Designing an antibody Fv against threonine dehydratase

The target is a Bacillaceae threonine dehydratase, possibly a single domain of it: MEYSLYKKDGKFPCDVTVDYENMVFTVRDSDTTGEVFNSASEVAEWIKQHWSVDQFQQPDDYYDLMKHLESSLQEEIKYE

The starting Fv, numbered sequentially along VH and along VL: VH: QVQLQESGPGLVKPSQTLSLTCSFSGFSISPRDAYSGWIRQPSGKGLEWLAYILGLGTKYYNPSLKSRLTISKDTSKNQVSLKITSVTAADTAVYFCARSLIIGIDYWGQGTLVTVSS VL: DIQMTQSTSSLSASVGDRVTITCRASQRIDGFLAWYQQKPGKAVKLLIYYASKLQSGVPSRFSGSGSGTDYTLTISSLQQEDFATYFCQQDLSYPYTFGQGTKLEIK

The two are predicted to dock like this:
């Protein structure tokens, strides 16, 4: 999954990439700095510590991002 | 069916190390994004989050307890373990293992009581 | 640490009543709030996540609302099986702290 969202005063979008096929897990913040992770769960934990819903032009984009991360996580977890 | 079973010592003496194990069935802890961990409930008190571990090995600890906590996993046994060192009566609680989502803990064990007493 | 406060420790109600349980965070948690049901002898059950989203398999009489620091769990028509203790939890930042709980007694 690739997901973009805009902060209220950000010049550039925030970009989140979760790609299990290529094992790419990244966040690019609105200042263009990038963070690299090893899983969707690590991406989610970083977002929870560094972003808040009130920073974004469309608050629903933040919630939709978290749902997409949850869905990606659940597809990768298998039950016995 | 996801099932979580805690196993613990029941009684531990002060200053000793408390060791807990959670066995999972219907849910594998090996996927890199699988959350598992521990919550406790002291008698007559609220719930206290202790730690999570991911399948890839990344760990998150309650900062107030971090110096005394060790969470670990044994992927071949589908088990997650918690150790608490230097226990006191304040560590007397029901200990729950858990499976978590990114947002919310969706499966809990039934809990195991650990009493710290001389 | 973010403190979660449930100001009511217990309340009594009758079957069919509308019940509201409140939870306050010591700082903004931006909807990162879950509600749990605890019954003696049973595993704790997730009811509501992200403040207002109903977990799969949870009866529709349960709902959650709130924003910022103030959140509520509502049971629209209380049933006999809803006797339990209810906890809120913030999951914005670790430690992921819980409220003290509200025990619901059915008359």
């Amino acid at each position: 999954m690739e997901y973009s969202l805009y902060k209220k005063d950000g010049k550039f979008p925030c970009d989140v990439t979760v790609d299990y096929e290529n094992m790419v897990f990244t966040v690019r913040d609105s200042d263009t700095t990038g963070e690299v992770f090893n899983s969707a769960s690590e991406v989610a934990e970083w977002i929870k510590q560094h972003w808040s819903v009130d920073q974004f032009q469309q608050p629903d984009d933040y919630y939709d991002l978290m749902k997409h991360l949850e869905s990606s996580l659940q597809e990768e977890i298998k039950y016995e | 069916q996801v099932q979580l079973q805690e196993s613990g010592p029941g009684l531990v003496k002060p200053s000793q190390t408390l060791s807990l194990t959670c066995s999972f069935s219907g849910f594998s802890i090996s996927p890199r994004d699988a959350y598992s961990g521990w919550i406790r409930q002291p008698s007559g008190k609220g719930l206290e989050w202790l730690a999570y571990i991911l399948g890839l090995g990344t760990k998150y600890y309650n900062p107030s307890l971090k110096s005394r906590l060790t969470i670990s996993k044994d992927t071949s046994k589908n088990q997650v373990s918690l150790k608490i060192t230097s226990v006191t009566a304040a560590d007397t609680a029901v200990y729950f293992c858990a499976r978590s989502l990114i947002i919310g803990i969706d499966y809990w064990g039934q809990g195991t009581l650990v009493t710290v007493s001389s | 640490d973010i403190q979660m406060t449930q100001s009511t420790s217990s309340l009594s109600a009758s079957v069919g009543d509308r019940v509201t349980i409140t939870c306050r965070a010591s700082q903004r948690i931006d909807g990162f709030l879950a509600w749990y049901q605890q019954k003696p002898g049973k595993a704790v059950k997730l009811l509501i996540y992200y403040a207002s989203k109903l977990q799969s398999g949870v009866p529709s009489r349960f709902s959650g609302s709130g924003s910022g620091t103030d959140y509520t769990l509502t049971i629209s028509s209380l049933q006999q099986e809803d006797f339990a203790t209810y906890f809120c939890q913030q999951d914005l930042s670790y430690p992921y702290t819980f409220g003290q709980g509200t025990k619901l007694e059915i008359k």

All structures and binding effects here are computed by a model, not measured.

Step 1. Q: What does VH G26Y, in CDR-H1, do to binding? A: Predicted binding is unchanged. The glycine only grazes target Y79 and E80, and the tyrosine finds no lasting contact, so the added ring apparently has nothing to rest against. The starting design remains the baseline.

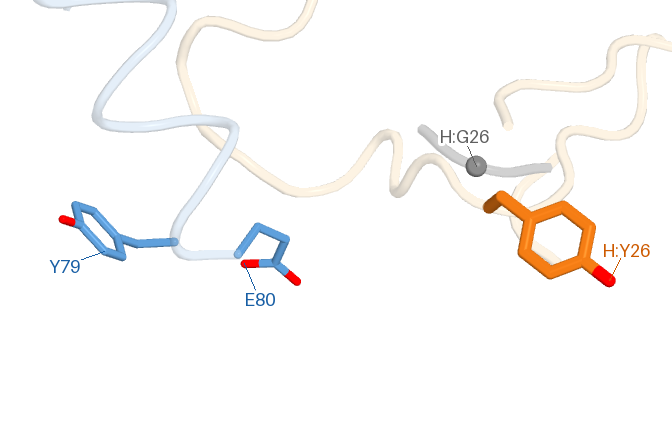
VH G26Y near target Y79 and E80, with the old residue in gray, the new one in orange and target residues in blue. Each close-up shows one of several predicted models, with close polar atoms joined by dashes; the text counts only contacts that most of the models share.

Step 2. Q: How does VL F32S, in CDR-L1, fare? A: It is predicted to bind worse. The phenylalanine lies against target K48, Y62 and M66, which offer a ring plenty of nonpolar surface. A small, polar serine probably cannot cover that patch, although this variant cannot be placed reliably on the target. The baseline keeps phenylalanine.

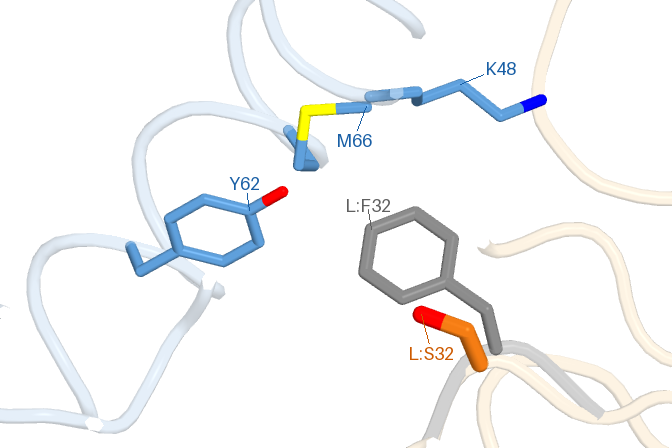
VL F32S laid onto the earlier design's pose, with target K48, Y62 and M66.

Step 3. Q: What follows from VH R32K, in CDR-H1? A: Predicted affinity stays about level. Lysine keeps the positive charge and the packing against target M23 and S39. Arginine's hydrogen bond to the backbone of target N38 disappears, as does a salt bridge between VL R28 and target D54, suggesting that neither contributes much. The substitution is not kept.

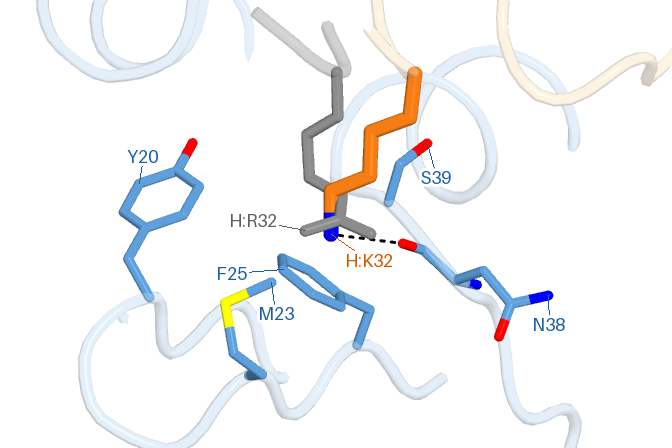
VH R32K beside target M23, F25, N38 and S39.

Step 4. Q: What is the effect of VL K53Y, in CDR-L2? A: It brings a predicted gain. The lysine has no stable partner, whereas tyrosine rests against target K67, and nearby VL Y50 now does too. An aromatic ring can lie along a lysine's hydrocarbon stem without repelling its charge, which may explain the preference. This variant becomes the baseline.

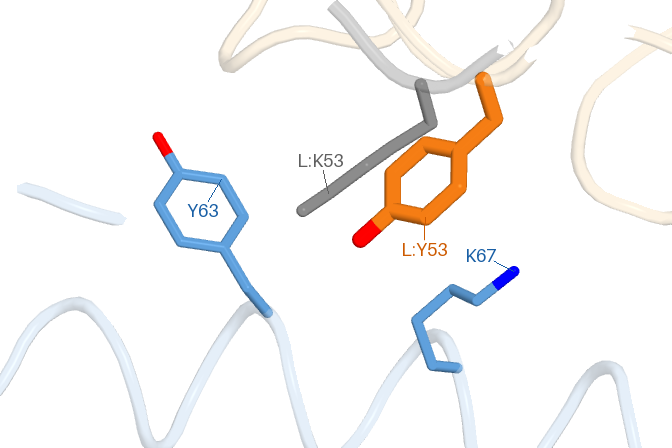
VL K53Y with target Y63 and K67.

Step 5. Q: How does VH P31N, in CDR-H1, compare with the baseline? A: Predicted affinity rises. In the baseline, proline touches target E80. Asparagine contacts both I77 and E80 of the target and hydrogen-bonds to E80, a plausible source of the gain, since proline cannot donate such a bond. Nearby, VH R32, D33 and L101 gain packing against target F25, Y20 and L73, respectively, while VH D33 loses hydrogen bonds to target S39 and S41. The substitution is carried forward.

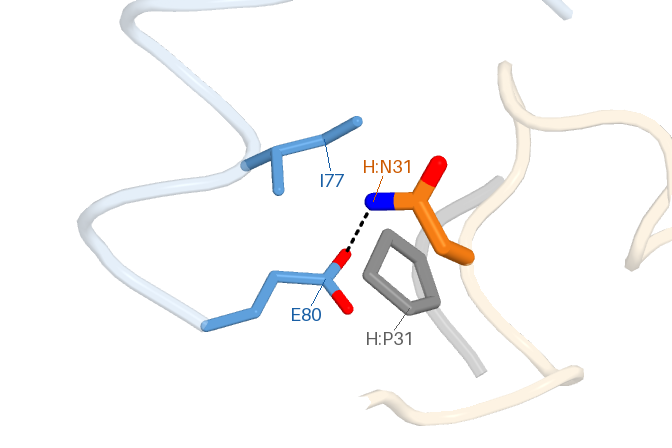
VH P31N beside target I77 and E80.

Step 6. Q: What happens with VH A34I, also in CDR-H1? A: Predicted binding is improved. Alanine hardly reaches target S41 and I77, while the longer isoleucine settles against I77, a hydrophobic pairing that probably helps. VH L101 also gains contact with target I77, VH I102 meets target A40, and VL Y94 hydrogen-bonds to target E45, though VH N31 stops packing against target E80. The isoleucine joins the baseline.

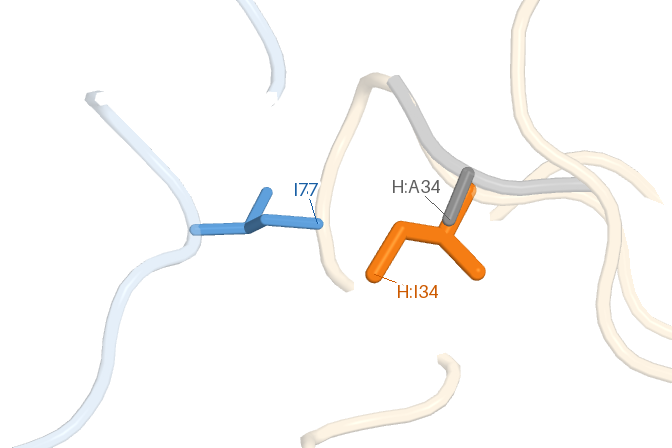
VH A34I next to target I77.

Step 7. Q: Does VL D91S, in CDR-L3, alter binding? A: The variant is predicted to bind about as well. Both residues hydrogen-bond to target K48 through their own backbone, which may be why removing the negative charge matters little. The baseline retains aspartate.

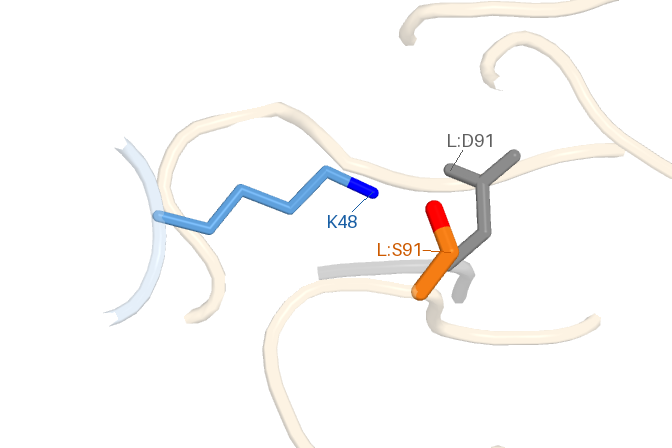
VL D91S with target K48.

Step 8. Q: What comes of VH L56Y, in CDR-H2? A: The result is a predicted loss. Leucine and tyrosine both lean on target N38. Elsewhere, VH R32 loses its backbone hydrogen bond to target S39, while VH D33 gains bonds to target S39 and S41. These contacts do not clearly explain the outcome. Leucine stays.

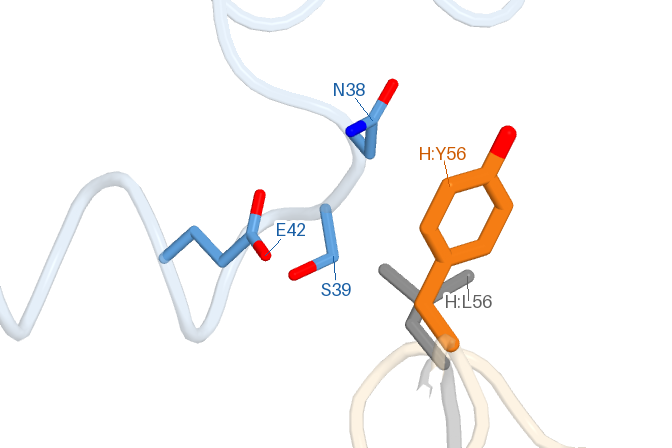
VH L56Y near target N38, S39 and E42.

Step 9. Q: How does the design respond to VL Y50D, in CDR-L2? A: Predicted affinity falls. Tyrosine covers Y63, M66 and K67 along a target helix. Aspartate gives up that packing and puts a negative charge near target E70, and both changes probably hurt. The binder also shifts on the target, and VH D33 loses its packing against target Y20 and its bond to the backbone of target A40. The substitution is set aside.

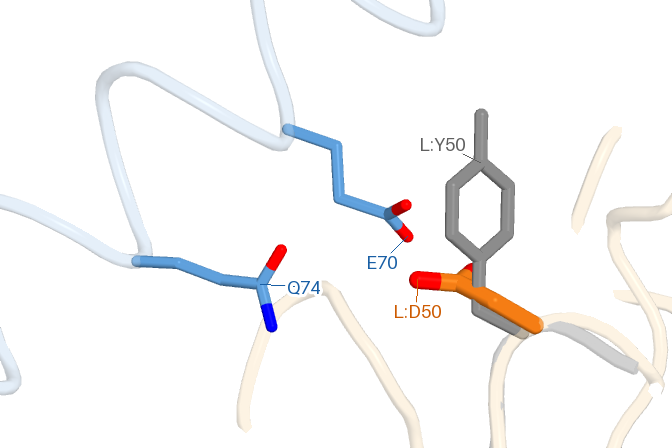
VL Y50D with target E70 and Q74, the old binder laid onto the new pose.

Step 10. Q: What does VH L54G, in CDR-H2, change? A: Predicted binding is reduced. Leucine sits against target E42, whereas glycine, with no side chain, makes no persistent contact. VH Y35 also loses its packing and hydrogen bond with target E45. The leucine may both fill space and steady its surroundings, and it remains in the baseline.

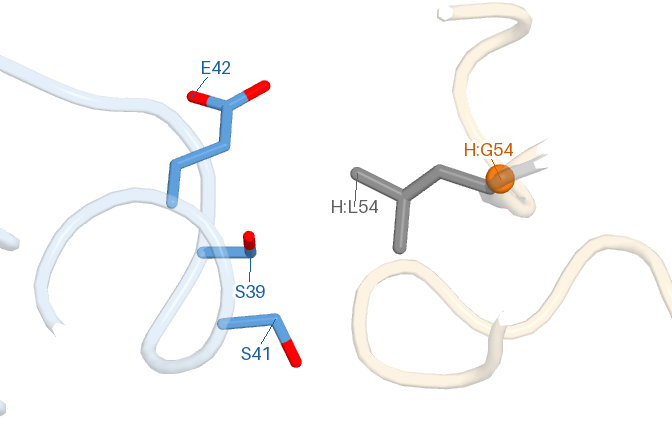
VH L54G beside target S39, S41 and E42.

Step 11. Q: How does VH R32N, in CDR-H1, turn out? A: There is no clear predicted gain or loss. The shorter asparagine gives up packing against target M23, F25 and S39 and the bond to the backbone of target N38, but its own backbone still bonds to target S39. Together with step 3, this suggests that arginine's side-chain contacts are dispensable. The baseline stands.

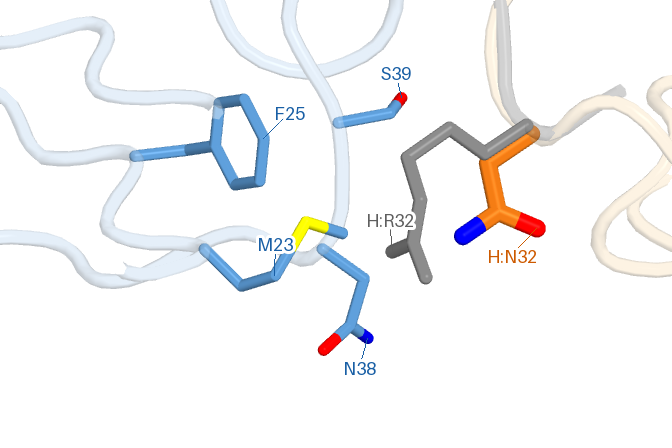
VH R32N with target M23, F25, N38 and S39.

Step 12. Q: What is the result of VH D33F, in CDR-H1? A: It is predicted to bind far worse. The aspartate side chain hydrogen-bonds to target Y20 and to the backbone of target A40 and S41, at the start of a helix, where exposed NH groups typically favor a carboxylate. Phenylalanine touches a broad patch, including target Y20, M23, F25, L73 and I77, but its ring cannot make those bonds. VH Y35 also loses its hold on target E45. Wider packing seems a poor trade for well-matched polar bonds, and aspartate is retained.

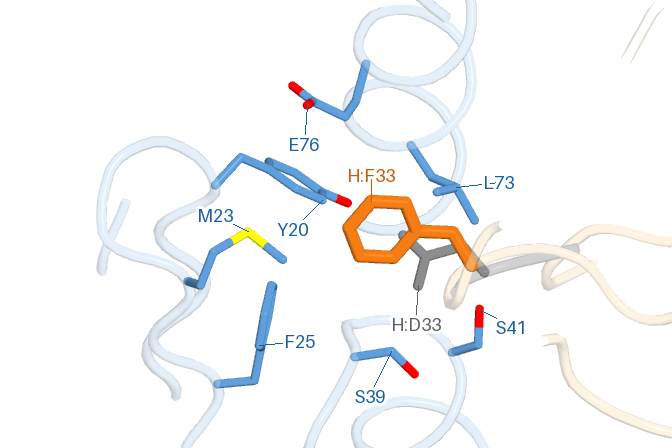
VH D33F among target Y20, M23, F25, S39, S41, L73 and E76.

Step 13. Q: Where does VH G26F, in CDR-H1, leave the design? A: Predicted affinity is about the same. Neither glycine nor phenylalanine stays in touch with the target. As in step 1, the position appears too peripheral for a ring to matter, and glycine remains.

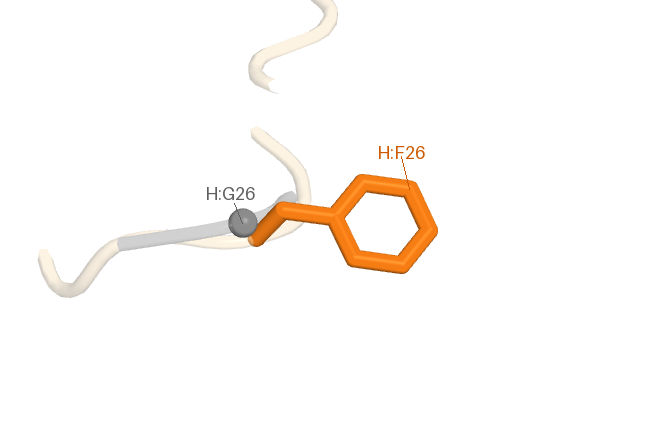
VH G26F, with no target residue close enough to be drawn.

Step 14. Q: Does VL L92Y, in CDR-L3, make a difference? A: Predicted binding is essentially unchanged. Either side chain lies against target K48, so the ring seems to do the job leucine already does. Some VH contacts rearrange without a net effect. The baseline keeps leucine.

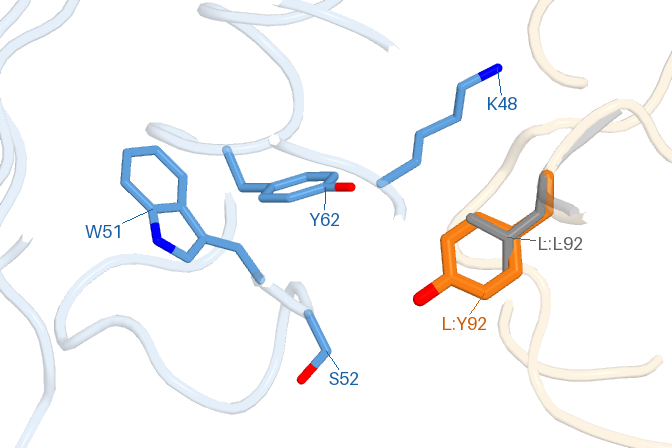
VL L92Y near target K48, W51, S52 and Y62.

Step 15. Q: How does VH L101V, in CDR-H3, perform? A: Predicted affinity holds roughly steady. Leucine spans target E70, L73 and I77, while the shorter valine reaches only L73. New hydrogen bonds from the VL D30 backbone to target Y63 and from VL Y49 to target K67 may compensate. Valine is not adopted.

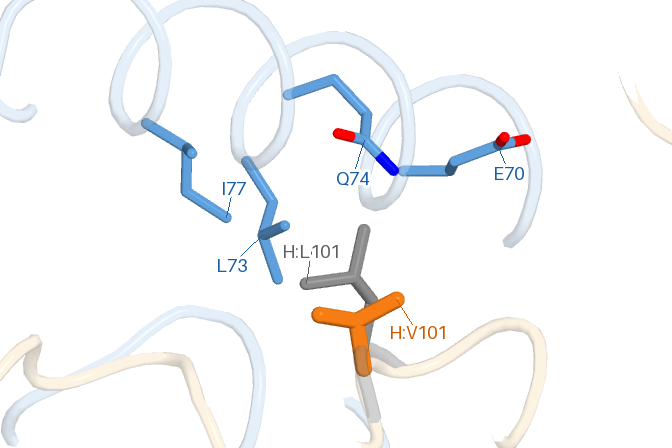
VH L101V with target E70, L73, Q74 and I77.

The best design overall combines VH P31N/A34I with VL K53Y and is predicted to bind far better than the start: VH: QVQLQESGPGLVKPSQTLSLTCSFSGFSISNRDIYSGWIRQPSGKGLEWLAYILGLGTKYYNPSLKSRLTISKDTSKNQVSLKITSVTAADTAVYFCARSLIIGIDYWGQGTLVTVSS VL: DIQMTQSTSSLSASVGDRVTITCRASQRIDGFLAWYQQKPGKAVKLLIYYASYLQSGVPSRFSGSGSGTDYTLTISSLQQEDFATYFCQQDLSYPYTFGQGTKLEIK

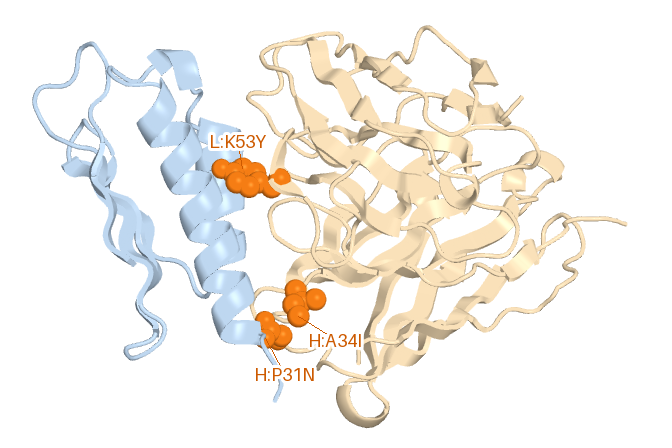
The whole final complex, with the target in pale blue, the binder in pale orange and the side chains that differ from the start as orange spheres.

The predictions favor a binder that pairs precise polar contacts with packing along the target's helices. At VH 33 they favor aspartate, bonded to target Y20 and the backbone of A40 and S41. Tyrosines at VH 35 and VL 94 bond to target E45, and VH I102 nestles among target A40, A44, L69 and L73 while its backbone bonds to target K48 and E70, though no substitution tests these three positions.

For packing, the predictions favor aromatic rings at VL 32, 50 and 53, facing target K48, Y62, Y63, M66 and K67, along with isoleucine at VH 34 against target I77 and leucines at VH 54 and 56 against target E42 and N38. Asparagine is preferred to proline at VH 31, although it is not among the final design's steady contacts. VH 26, 32 and 101 and VL 91 and 92 tolerate the substitutions tried, with no predicted gain.

The changes to avoid, on these predictions, are a small polar residue at VL 32, an acid at VL 50 near target E70, glycine at VH 54, tyrosine at VH 56 and, above all, a nonpolar ring in place of VH D33.